Mutating a nanobody against a Demequina thioredoxin family protein

The target was a thioredoxin family protein from Demequina: MAPRVSLLVRAGCHLCADARALVEQECATADVDWREVDVDAHERLAERFGDEVPVVIVDQQVVGFWRIDPARLRAALQAGPGSVHA

The starting nanobody, numbered sequentially along its chain, was: QVQLQESGGGLVQAGGSLKLSCTASGLTSRIQDMGWFRQIARKKREFVASINRSGSETNYLDSVKGRFIISRDDAKNTLYLQMNSLKPEDTAVYYCAAEVAVTSGGRVYMEAYWGQGTQVTVSS

All structures and binding effects here were computed, and would need experiments to confirm them.

The first trial made M110L in CDR3 of the starting design, the initial reference, and in the predictions it seemed to hurt badly. Methionine had rested against target V63, G64, F65 and R72, with a backbone-to-backbone hydrogen bond to V62. Leucine gave no reliable model of the complex. Both are hydrophobic, so its branched shape may have fitted poorly.

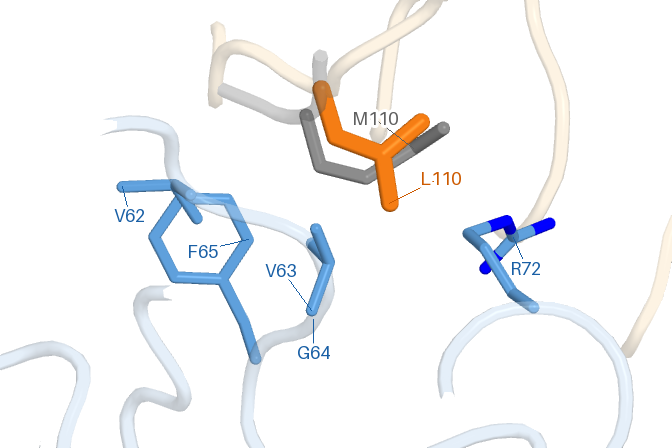
M110L beside target V62, V63, G64, F65 and R72, with the old side chain gray, the new one orange and target residues blue. Here and below, any dashes link polar atoms that lie close in one sampled model; the description keeps to bonds found in a majority of the models.

V108P, in CDR3, likely left predicted complex formation unaffected. Neither residue held a steady contact with the target. Binder Y109 replaced R107 against target Q61, and binder W114 gained packing on target W66, with no apparent net benefit.

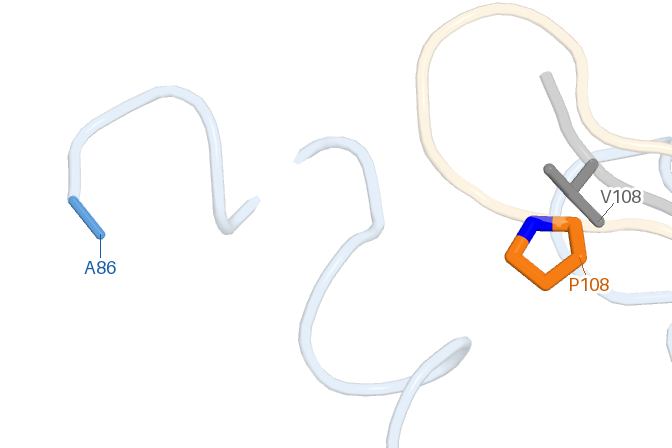
V108P, shown with target A86.

In our computational screen, the CDR3 pair A101S/M110L was predicted to weaken binding greatly. The nanobody could not be placed with confidence. Its A101 had made no steady target contact, and M110L had done similar damage alone, so the serine's own effect remained unknown.

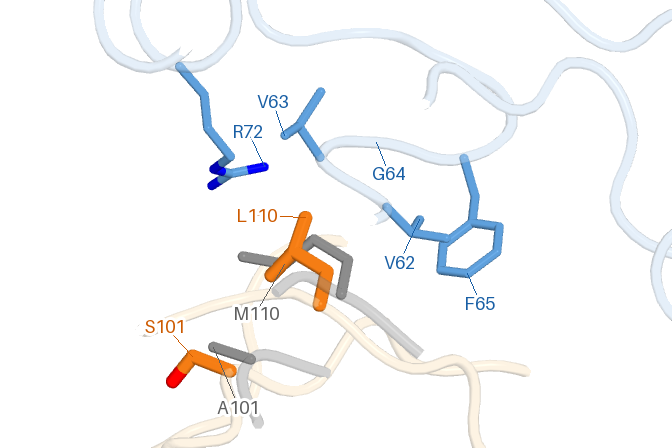
A101S/M110L, shown with target V62, V63, G64, F65 and R72.

The S104D change in CDR3 seemed to do nothing to modelled binding. Neither serine nor aspartate consistently reached the target, so the added negative charge presumably had no partner.

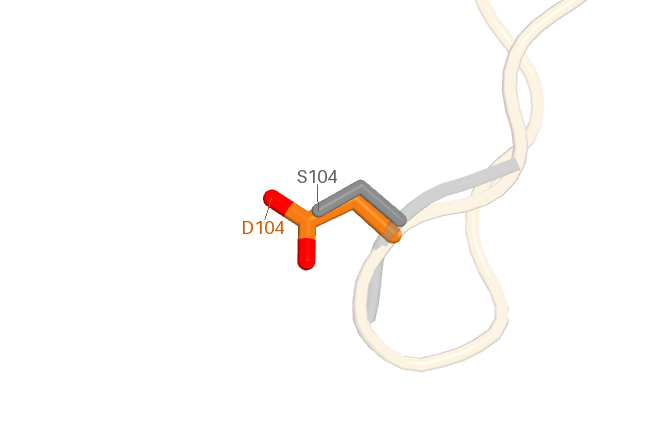
S104D, with no target residue near enough to draw.

R53K/N59Y, in CDR2, likely favored complex formation in the models and became the reference. Binder position 53 had no steady target contact before or after. At 59, tyrosine gave up asparagine's hydrogen bond to target R67 but still lay against it, and aromatic rings often pair well with arginine's flat, charged tip. Binder Y109 and W114 also gained contacts with target Q61 and W66, respectively. This trial alone could not divide the credit between the mutations.

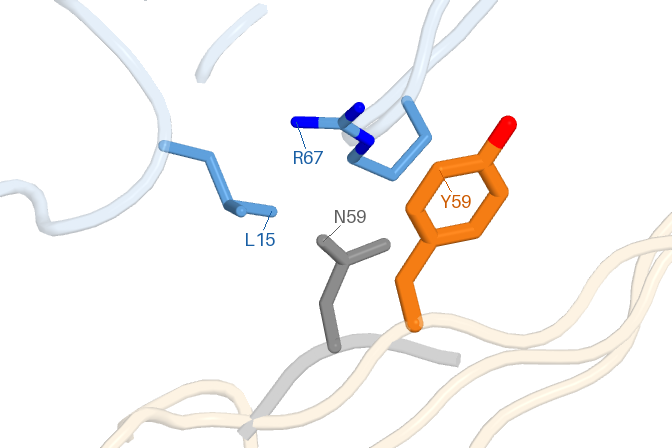
N59Y, shown with target L15 and R67.

E99Q, in CDR3, was predicted to weaken binding. Glutamine kept the packing on target F65 and the hydrogen bond to its backbone, but lost glutamate's salt bridge to target R72. It also touched target W66, while binder A112 and W114 lost their contacts there. Since the two side chains are similar in shape, the missing charge was the likeliest cause.

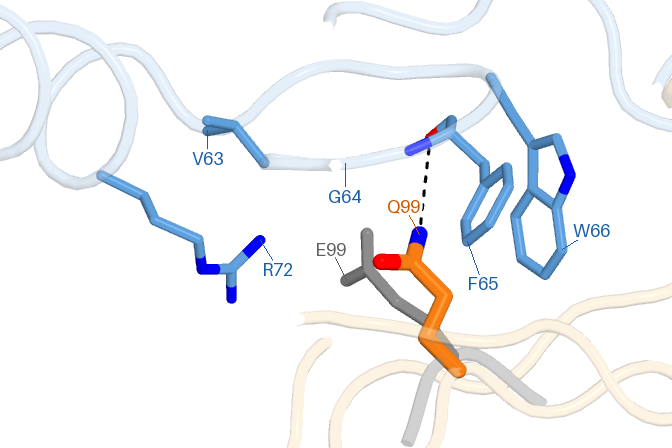
E99Q, shown with target V63, G64, F65, W66 and R72.

The Y59E change seemed to make little difference to predicted binding. The ring's contact with target R67 disappeared, and glutamate sat near the like charge of target D18, while binder E57 gained a salt bridge to R67. These shifts may have partly offset one another. The reference kept tyrosine.

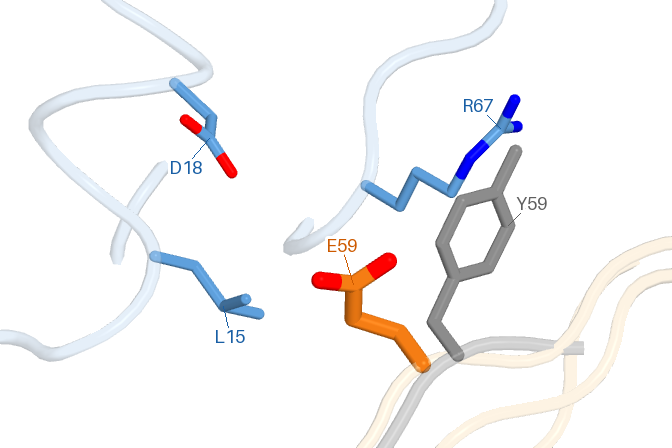
Y59E, shown with target L15, D18 and R67.

Y59D/E99L was computed to strongly disfavor complex formation, and no dependable bound arrangement emerged. The pair removed both the ring against target R67 and the carboxylate that engaged target R72 and the F65 backbone. The E99Q result made leucine a plausible culprit, but neither mutation was tested alone.

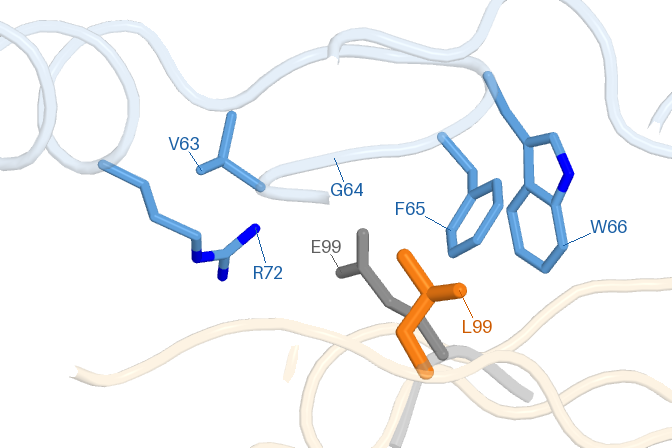
E99L, shown with target V63, G64, F65, W66 and R72.

In the screen, A98V in CDR3 was predicted to weaken binding. Alanine and valine both only grazed target W66, so the contacts did not explain the loss.

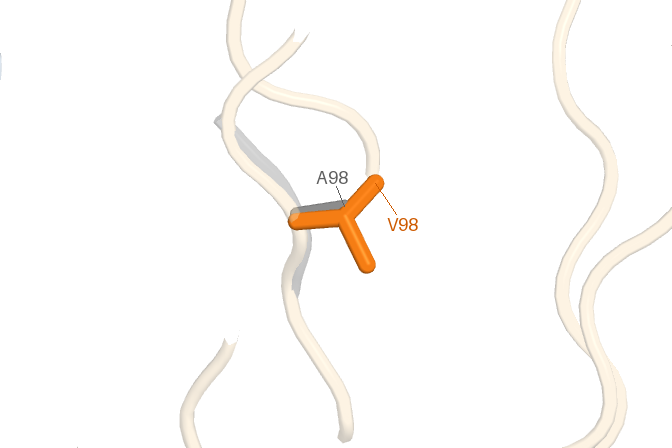
A98V, with no target residue near enough to draw.

The G106R change in CDR3 seemed neutral in the predictions. Arginine settled against target V84, which glycine had only brushed, while binder Y109 lost its contact with target Q61. Gaining a contact near the end of the target chain was not enough to displace the reference.

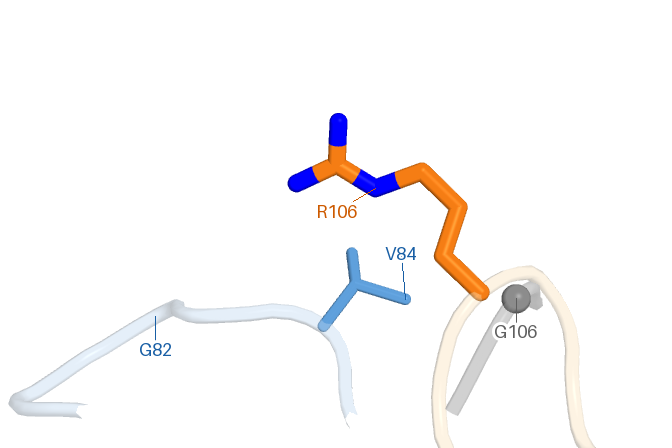
G106R, shown with target G82 and V84.

Y59W likely left modelled complex formation unaffected. Tryptophan lay against target R67 as tyrosine had, and binder Y109 again lost touch with target Q61. The larger ring apparently offered no net advantage, and tyrosine stayed.

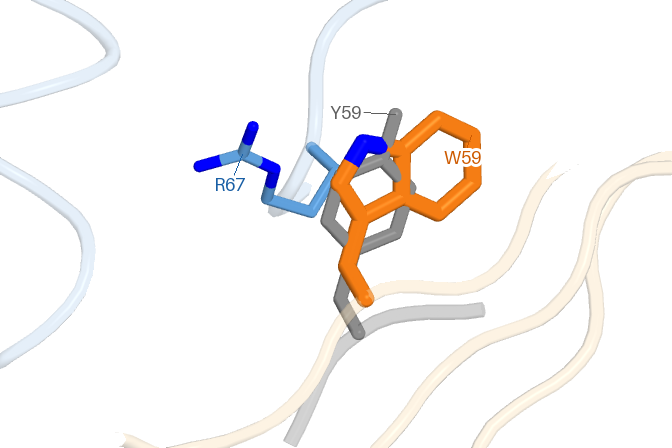
Y59W, shown with target R67.

Y59N was predicted to weaken binding. The restored asparagine made only glancing contact with target L15 and R67. Because binder K53 remained, this reversal isolated position 59 and supported tyrosine's role in the earlier gain. The salt bridge from binder E57 to target R67 appeared here too, so that bridge alone could not explain why Y59E had been tolerated.

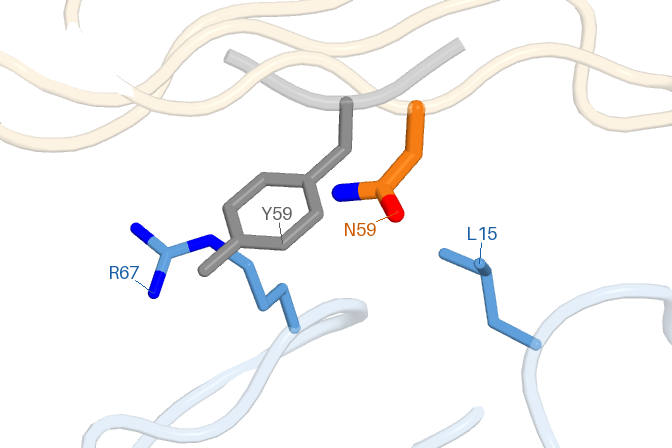
Y59N, shown with target L15 and R67.

The M110F change seemed to help predicted binding and was carried into the reference. Phenylalanine preserved the backbone hydrogen bond to target V62 and the packing on V63 and R72, while trading contacts with G64 and F65 for packing on V62. A flat ring may have suited this strand and the neighboring arginine better than flexible methionine, and much better than branched leucine.

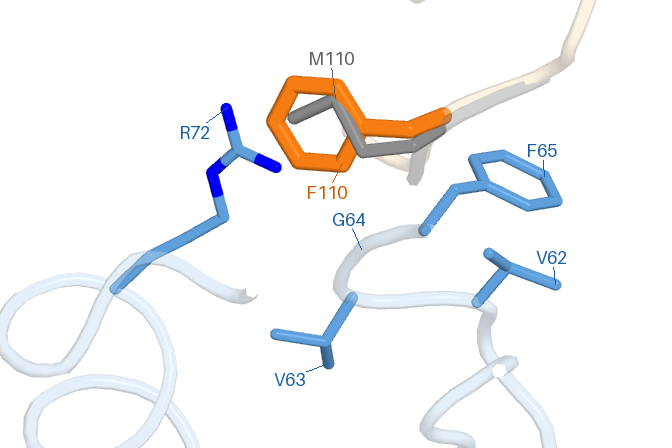
M110F, shown with target V62, V63, G64, F65 and R72.

E99I likely disfavored complex formation, by a large computed margin. Isoleucine touched target F65 and W66 but could form neither the salt bridge to R72 nor the hydrogen bond to the F65 backbone. Binder F110 also lost its packing on target V62. Glutamine had retained one of those polar links and cost less, suggesting that both mattered.

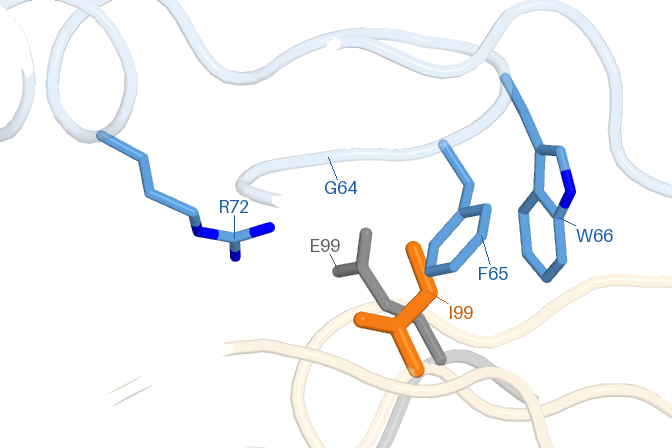
E99I, shown with target G64, F65, W66 and R72.

In our screen, D33Q in CDR1 was predicted to strengthen binding greatly, and it joined the reference. Aspartate had scarcely reached target R67. Glutamine formed hydrogen bonds to the backbone of target F65 and R67 and rested against W66 between them. Its extra length probably brought within reach an amide that could both donate and accept hydrogen bonds.

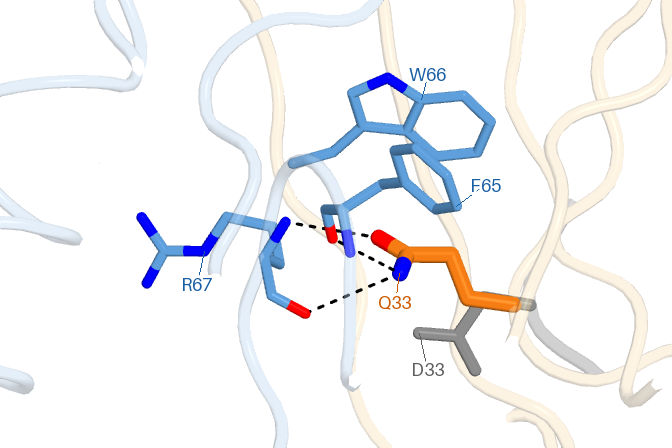
D33Q, shown with target F65, W66 and R67.

The Q33R change seemed to hurt predicted binding severely. Arginine kept a hydrogen bond to the backbone of target R67 and lay against that residue, but lost the bond to F65 and the packing on W66. Its longer, positively charged side chain only donates hydrogen bonds and apparently could not reproduce the amide's fit.

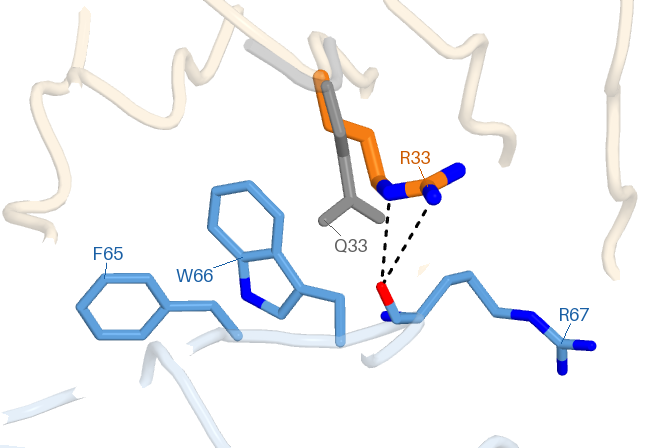
Q33R, shown with target F65, W66 and R67.

The best design carried D33Q/R53K/N59Y/M110F, had a confidently modelled interface, and was predicted to bind far better than the start: QVQLQESGGGLVQAGGSLKLSCTASGLTSRIQQMGWFRQIARKKREFVASINKSGSETYYLDSVKGRFIISRDDAKNTLYLQMNSLKPEDTAVYYCAAEVAVTSGGRVYFEAYWGQGTQVTVSS

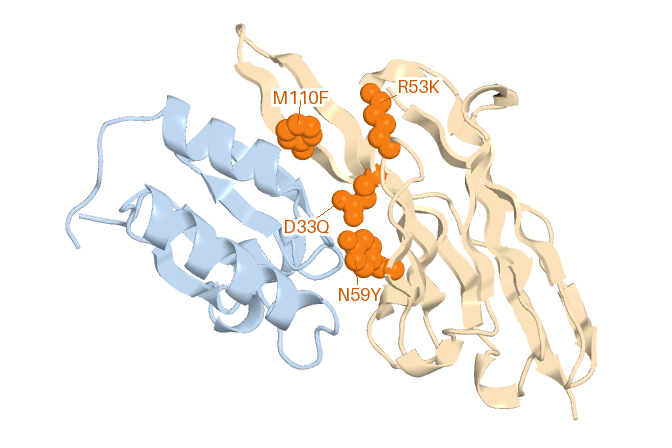
The final complex, with the target pale blue, the binder pale orange and the side chains changed from the start as orange spheres.

Overall, the predictions favored a binder that engaged the target from V62 through R67, together with R72. At binder position 33 they preferred glutamine, which bonded to the target backbone, over aspartate or arginine. At 99 they preferred glutamate, linking the target's F65 backbone and R72, and at 110 phenylalanine against target V62, V63 and R72. At 59, tyrosine or tryptophan suited target R67, although glutamate fared about as well.

The binder's framework supplied further contacts that were never tested by mutation: F37 on target W66, W114 on target E52 and W66, F47 on target L15, L61 on target H14, and K44 in a salt bridge with target D40. The mutations tried at binder positions 104, 106 and 108 made little difference. The predictions argued against leucine at 110, valine at 98, asparagine at 59, arginine at 33, and giving up the negative charge at 99, especially for a hydrophobic side chain.